Antibody variants against a mycobacterial carrier domain

Our target was a carrier domain-containing protein from Mycobacteriaceae.

Target sequence: MAAIEERMNAIMLTIIRKRTPTADVGDFDKPIYDLDMDSLDVVDLSQALEKEFGVEADLDRVADCDTPSDIGSYFRKLIGSL

Starting antibody Fv, with heavy (HC) and light (LC) chains each numbered sequentially: VH: QVQLQESGPGLVKPSETLSLTCTVSGFDISKAGLHWVRQAPGKGLEWLGVIIPMGFSEYNTPFTSRLTISVDTSKNQFSLKLSSVTAADTAVYYCARTDDHALAHWGQGTLVTVSS VL: EIVLTQSPDFQSVTPKEKVTITCRASQSVDDDLHWYQQKPDQSPKLLIKHASTLQSGIPSRFSGSGSGTDFTLTINSLEAEDAATYYCQQSDSYEFTFGQGTKLEIK

This is the structural model for those sequences.
Amino acid sequence: MAAIEERMNAIMLTIIRKRTPTADVGDFDKPIYDLDMDSLDVVDLSQALEKEFGVEADLDRVADCDTPSDIGSYFRKLIGSL
Amino acid sequence: QVQLQESGPGLVKPSETLSLTCTVSGFDISKAGLHWVRQAPGKGLEWLGVIIPMGFSEYNTPFTSRLTISVDTSKNQFSLKLSSVTAADTAVYYCARTDDHALAHWGQGTLVTVSS
Amino acid sequence: EIVLTQSPDFQSVTPKEKVTITCRASQSVDDDLHWYQQKPDQSPKLLIKHASTLQSGIPSRFSGSGSGTDFTLTINSLEAEDAATYYCQQSDSYEFTFGQGTKLEIK
């Protein structure tokens, strides 16, 4: 049985590691641009999380996130609304 | 209208597995987060865990190794299994469903006593 | 883990008086804080969701306020039927927690 947190972190690392191969969960408090991600990478991340968990994200809210941790927090709230 | 009802044995022996079923009606069970909450006699409410659509579950940390929540959509049921029970697991067990983050719908609760 | 601490644990109250119950979260939960009433031998009943939204069928003497870490449930003119235990609960994510409860009794 998959834990929500473990799966969310795995998806985020998969996307982030395309730009910063050495990234781990400890890097989730860094600004997204410090991880070499651009706005298209953030959209890809949002879409991957939406598909995996069956939620819909507001892209304006995702764009306002500064760090991967912020994105994770937003999606945890979306999942909690289910 | 949304209804939830717990069922299962009221008495479980120590070291065995507590097994409960929640039967639901009035909503699509595959589209909602489904929760278990318990309350030991004279004590407060304790969240046990959730199963969400797509089959993911999350458990309160102390229960991670002993608790399984599962769903059977064909029967409109979801269930709780808690292994290796002790007297500390004696409680009223509630199933519940959220409405926009809040637990708006509760079953009536079922008392499970762990005793030899 | 987000810990919710209610105050007081217990209060004996005269009918018609105003009652205030507080809930303090160990970290911000925005407005994802909800209040429940539980009478003896009954299931919890949702009173207020998202800090301040009164649920249908709940008397208007109940109100809630707050955001972030500090939340208040107010019963503006207590009635005998309000004797119960009250819980706050947070849903800032998919892991929920409850406060320890506040028991109200009638003098």

Every structure and every change in binding was predicted by computation, and none was confirmed by measurement.

The first design changed M to H at position 54 of the HC, in CDR-H2, where the methionine rested against target F53. When histidine went in, predicted affinity fell, and the starting design stayed. The variant could not be placed reliably on the target, but a polar ring may have been a poor substitute for a flexible, greasy contact.

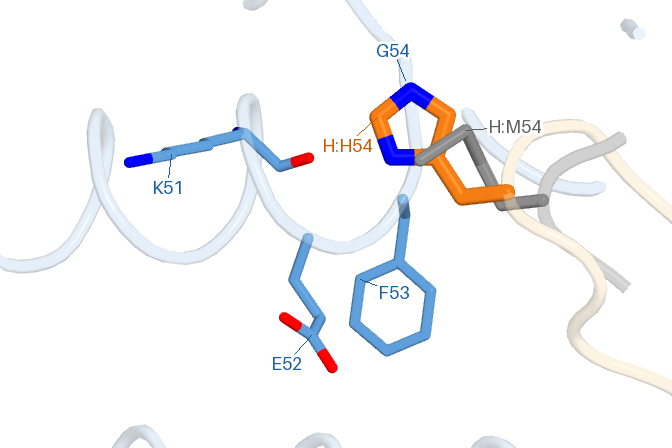
M to H at HC position 54, with the old side chain gray, the new one orange, and target K51, E52, F53 and G54 blue. The close-ups each come from a single predicted structure, whose polar contacts are dashed; the discussion ignores those that don't recur across predictions.

Next came Y to A at position 94 of the LC, in CDR-L3. This tyrosine lay against target I4, R76 and I79 and hydrogen-bonded to the backbone of E5. After the replacement, the antibody was predicted to bind more loosely. No dependable structure emerged, though a methyl group could hardly have covered the same surface as the ring.

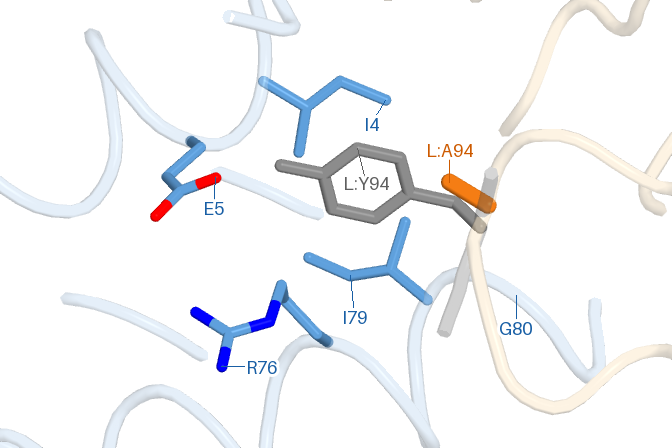
Y to A at LC position 94, with target I4, E5, R76 and I79.

The third design changed S to Y at HC position 57, where serine only grazed target A3. This made no real difference to predicted binding, and it was not kept. The tyrosine packed against target A2 and A3, its backbone bonded to that of I4, and HC E58 gained a hydrogen bond to the target E5 backbone. But HC M54 lost target F53, so gains and losses may have cancelled.

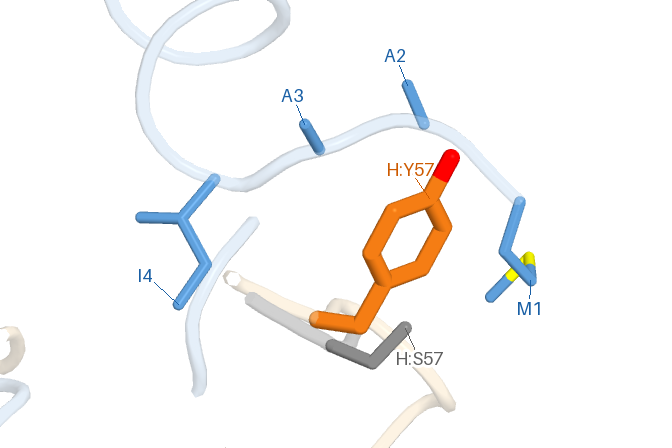
S to Y at HC position 57, with target A2, A3 and I4.

Then two HC replacements came together, M to H at position 54 and F to N at position 56. The methionine had touched target F53, and the phenylalanine had touched I4, R7, E52 and F53. Against the starting design, the pair won on predicted affinity and was carried forward.

HC H54 now hydrogen-bonded to the target K51 backbone. HC N56 bonded to target R7 and to both side chain and backbone of E52, while still touching F53. Elsewhere, HC H101 gained a backbone hydrogen bond with target G80, and LC D92 a salt bridge with target R76. Polar groups probably suited these charged surroundings. Since histidine alone had done worse, the gain seemed to need the asparagine or the combination.

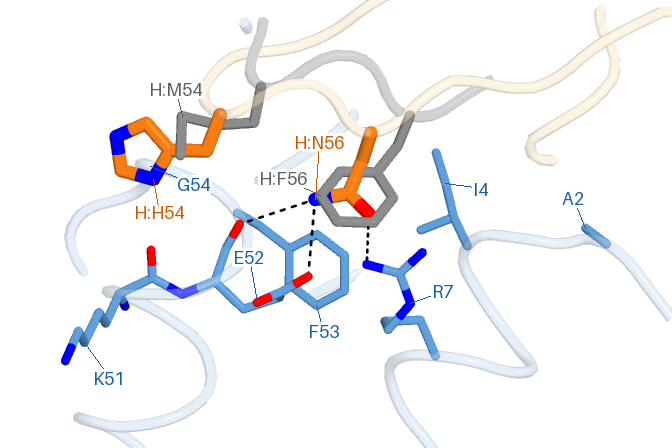
M to H at HC position 54 and F to N at HC position 56, with target R7, K51, E52 and F53.

On that background came E to I at HC position 58. The glutamate lay along target A2, A3 and I4, hydrogen-bonding to the backbones of A3 and I4. Predicted affinity declined sharply, so glutamate stayed. The new arrangement was uncertain, but a carboxylate suits the exposed backbone amides at the start of a helix, and isoleucine's side chain could offer them no hydrogen bond.

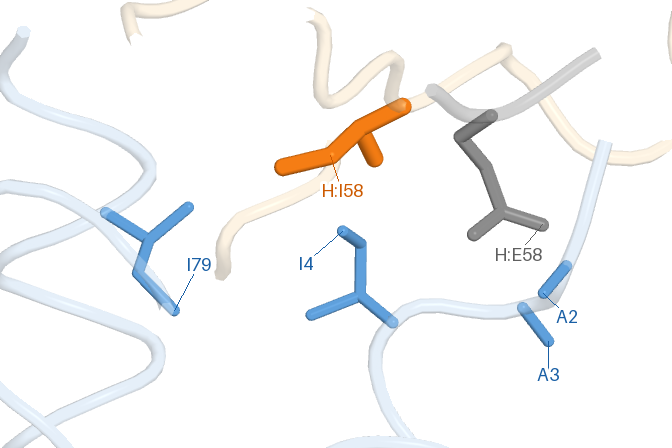
E to I at HC position 58, with target A2, A3 and I4.

The sixth design changed Y to D at LC position 94, where the ring now touched target A2, I4, E5, R76 and I79. The bottom line was much poorer predicted binding. There was no trustworthy model of the complex, but a short, charged side chain was presumably ill suited to the target's isoleucines, even with an arginine nearby.

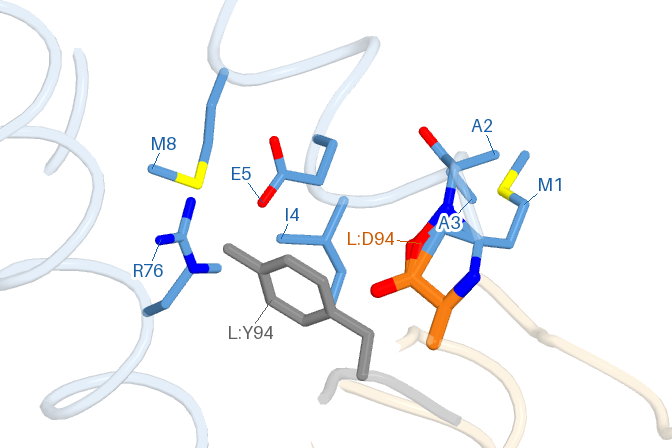
Y to D at LC position 94, with target A2, I4, E5 and R76.

Next was S to T at HC position 57, where serine just brushed target A3 and I4. With threonine in place, predicted affinity rose, and this became the best design so far. Threonine touched the same residues just as lightly, while HC H101 lost its contacts with target K77 and LC D92 its salt bridge with target R76. Those contacts did not explain the gain. Perhaps the branched side chain steadied the strand between HC N56 and E58.

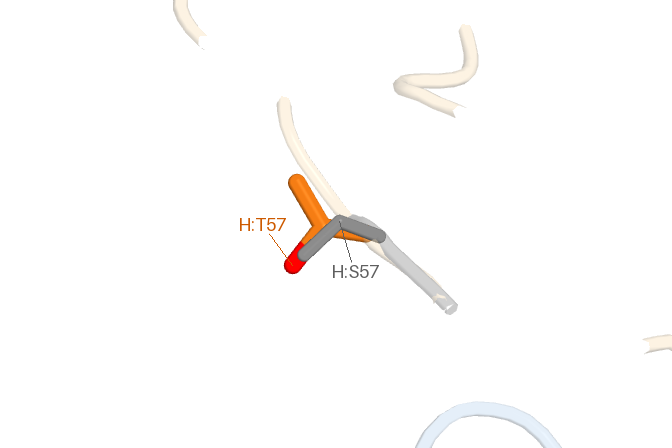
S to T at HC position 57, with no target residue near enough to draw.

The following design changed P to K at HC position 53, where proline nestled against target G54 and L82. After this replacement, the antibody was expected to bind far more loosely, and proline stayed. The lysine's contacts could not be established. It may have cost the loop both rigidity and a compact nonpolar contact.

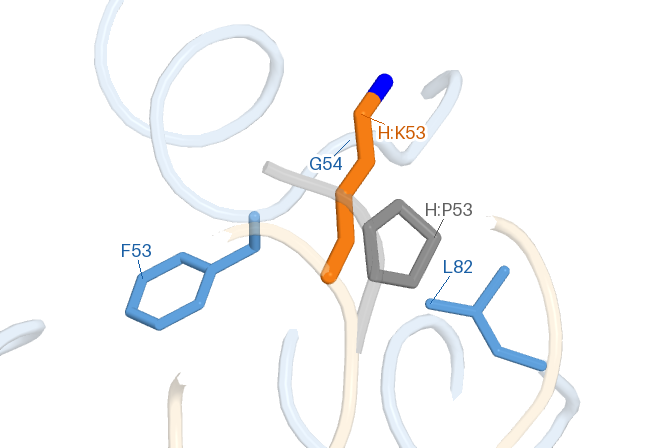
P to K at HC position 53, with target F53, G54 and L82.

Then came Y to E at LC position 94, replacing the ring that spanned target A2, I4, E5, R76 and I79. This made the antibody bind much worse in the prediction, with no reliable placement. Glutamate reaches farther than aspartate, so extra length apparently could not make an acid stand in for the ring.

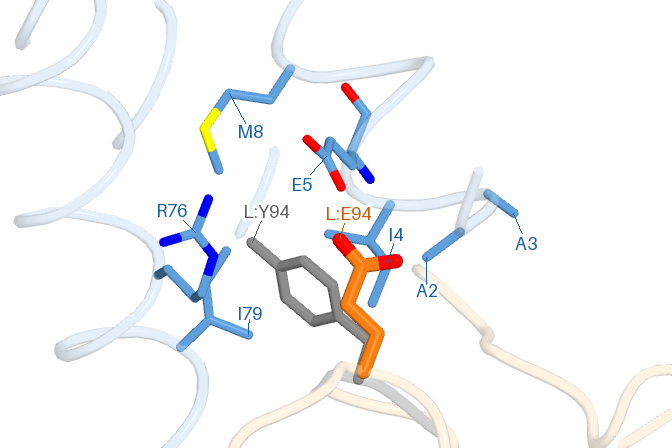
Y to E at LC position 94, laid onto the earlier design's pose, with target I4, E5, R76 and I79.

The tenth design changed N back to F at HC position 56. The asparagine had been hydrogen-bonding to the side chain and backbone of target E52 and touching F53. Against the best design so far, the variant lost heavily on predicted affinity. Its structure was uncertain, but the comparison isolated one half of the earlier pair. In this background asparagine mattered, probably through hydrogen bonds that a phenyl ring could not make.

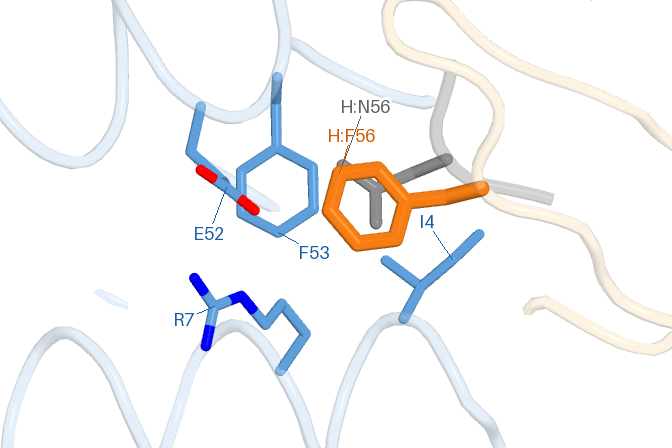
N to F at HC position 56, with target I4, R7, E52 and F53.

The same asparagine, with the same contacts, was replaced in the next design, N to E at HC position 56. Computed affinity declined steeply, and asparagine stayed. No convincing complex was obtained, but polarity alone was evidently not enough. Glutamate may have been too long, or repelled by target E52.

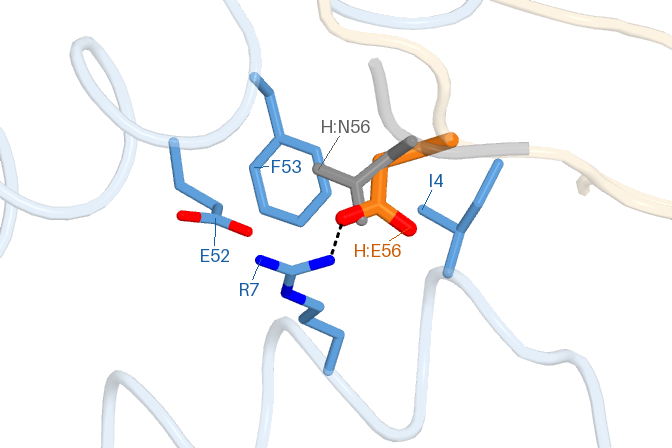
N to E at HC position 56, with target I4, R7, E52 and F53.

Over in CDR-H3 came D to S at HC position 100, where aspartate scarcely reached target S81. The result was far poorer predicted binding, so aspartate was retained. Serine made only glancing contact with target G80 and S81, which did not account for so large a drop. The aspartate might have helped shape its loop or contributed through its charge.

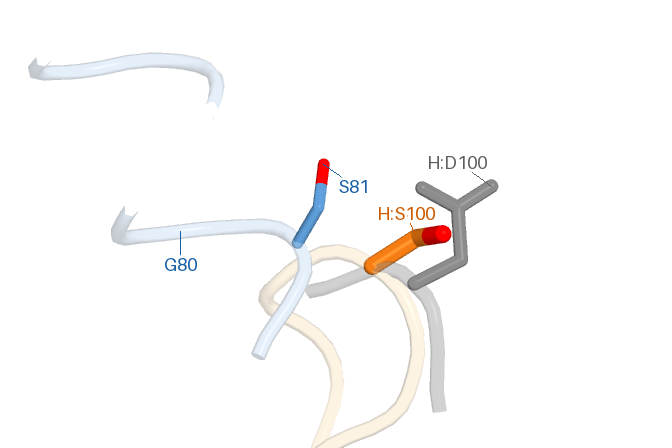
D to S at HC position 100, with target G80 and S81.

The thirteenth design changed Y to N at LC position 94, where tyrosine still covered target A2, I4, E5, R76 and I79. When asparagine went in, predicted affinity fell a long way, and the binding geometry was unresolved. Asparagine is neutral, so negative charge could not have been the whole trouble at this position. What alanine, aspartate, glutamate and asparagine all lacked was a broad aromatic surface.

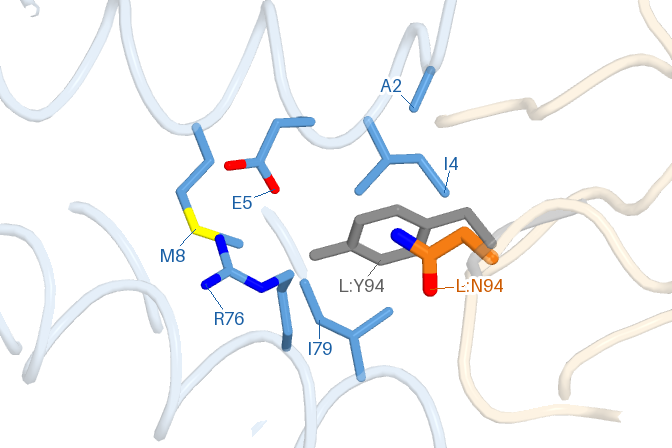
Y to N at LC position 94, with target I4, E5, R76 and I79.

Next door came E to I at LC position 95, a residue with no lasting target contact. After this replacement, the antibody was predicted to bind tighter, and isoleucine was carried forward. It made no lasting contact either, so the effect was presumably indirect, perhaps through better support for the loop bearing LC Y94.

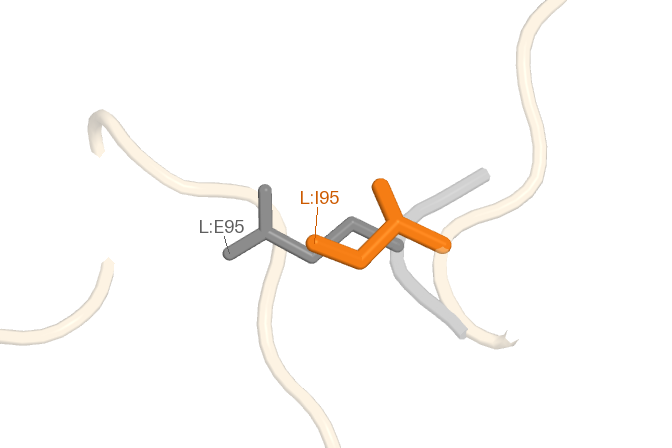
E to I at LC position 95, with no target residue near enough to draw.

Then came H to R at HC position 54, where histidine hydrogen-bonded to the target K51 backbone and touched G54. This made the modelled binding worse, and histidine stayed. Yet arginine kept those contacts and added packing against target E52 and F53, and LC D92 regained its salt bridge with target R76. So the contacts alone would have misled us. Holding a long, flexible, positive side chain near target K51 may have carried a cost.

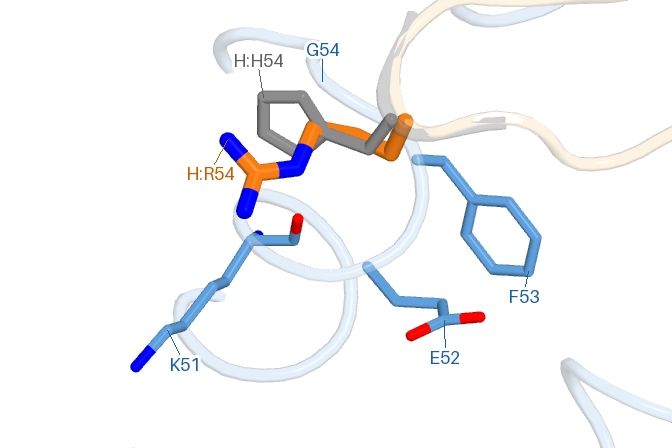
H to R at HC position 54, with target K51, E52, F53 and G54.

Another design changed F to L at LC position 96, where phenylalanine had no consistent contact with the target. Against the best design so far, it won on predicted affinity and was kept. Leucine had no consistent contact either, leaving the gain unexplained. A smaller hydrophobic side chain might have let CDR-L3 settle more comfortably against the HC.

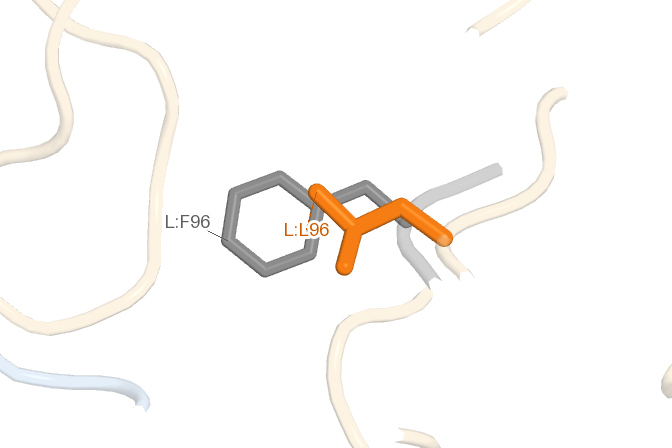
F to L at LC position 96, with no target residue near enough to draw.

The next design paired P to K at HC position 53 with H to G at HC position 54. Proline had touched target G54 and L82, while histidine had touched target G54 and bonded to the K51 backbone. Predicted affinity declined greatly, and neither replacement was kept.

Lysine retained only target G54, and glycine held no stable contact. HC I52 lost target F53 and I79, and HC N56 gained contacts with target R7 but lost its bond to the E52 side chain. The loop seemed to have shifted. Lysine alone had already done badly, so glycine's share could not be separated.

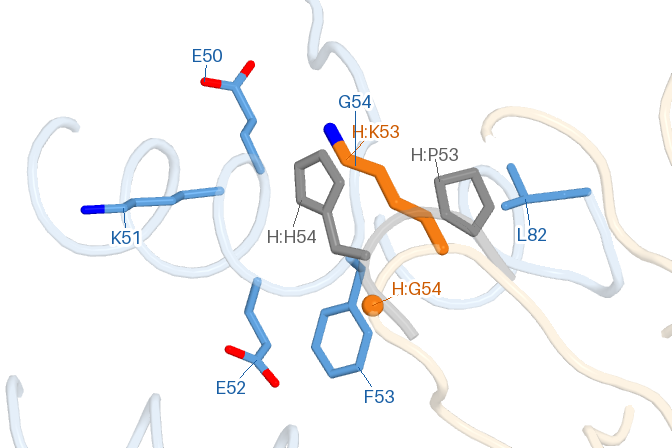
P to K at HC position 53 and H to G at HC position 54, with target K51, E52, F53, G54 and L82.

The best design overall therefore carried M to H at position 54, F to N at position 56 and S to T at position 57 in the HC, with E to I at position 95 and F to L at position 96 in the LC. It was predicted to bind far better than the start, and its interface was modelled with confidence.

Final sequences: VH: QVQLQESGPGLVKPSETLSLTCTVSGFDISKAGLHWVRQAPGKGLEWLGVIIPHGNTEYNTPFTSRLTISVDTSKNQFSLKLSSVTAADTAVYYCARTDDHALAHWGQGTLVTVSS VL: EIVLTQSPDFQSVTPKEKVTITCRASQSVDDDLHWYQQKPDQSPKLLIKHASTLQSGIPSRFSGSGSGTDFTLTINSLEAEDAATYYCQQSDSYILTFGQGTKLEIK

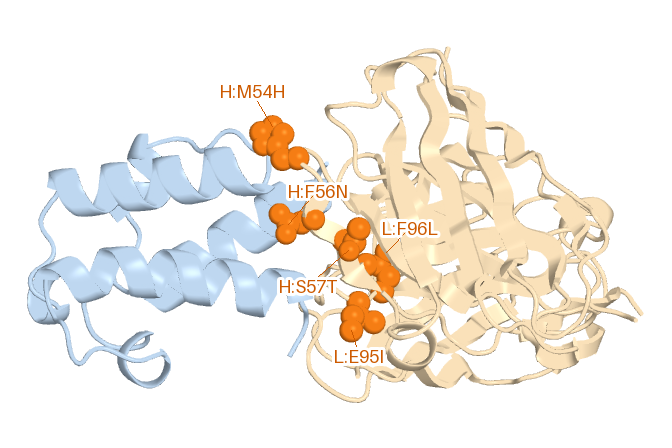
The whole final complex, with the target pale blue, the antibody pale orange, and side chains that differ from the start as orange spheres.

So what did this target want from a binder? In CDR-H2, the predictions favored nonpolar HC I52 and P53 against target F53, G54, I79 and L82, followed by well-placed hydrogen bonds. These came from histidine at HC 54 to the target K51 backbone, a small neutral amide at HC 56 to target E52, and a carboxylate at HC 58 to the backbones of target A3 and I4. They also favored a large aromatic residue at LC 94, across target I4, R76 and I79.

HC T98 held the target L82 backbone, HC H101 lay against target K77, G80 and S81, and acidic LC D32 and D92 paired with target K77 and R76, although these positions were never varied. Away from close contact, the predictions preferred threonine at HC 57, aspartate at HC 100, and aliphatic residues at LC 95 and 96.

They argued against lysine at HC 53, arginine at HC 54, phenylalanine or glutamate at HC 56, isoleucine at HC 58, serine at HC 100, and small or acidic substitutes for LC Y94.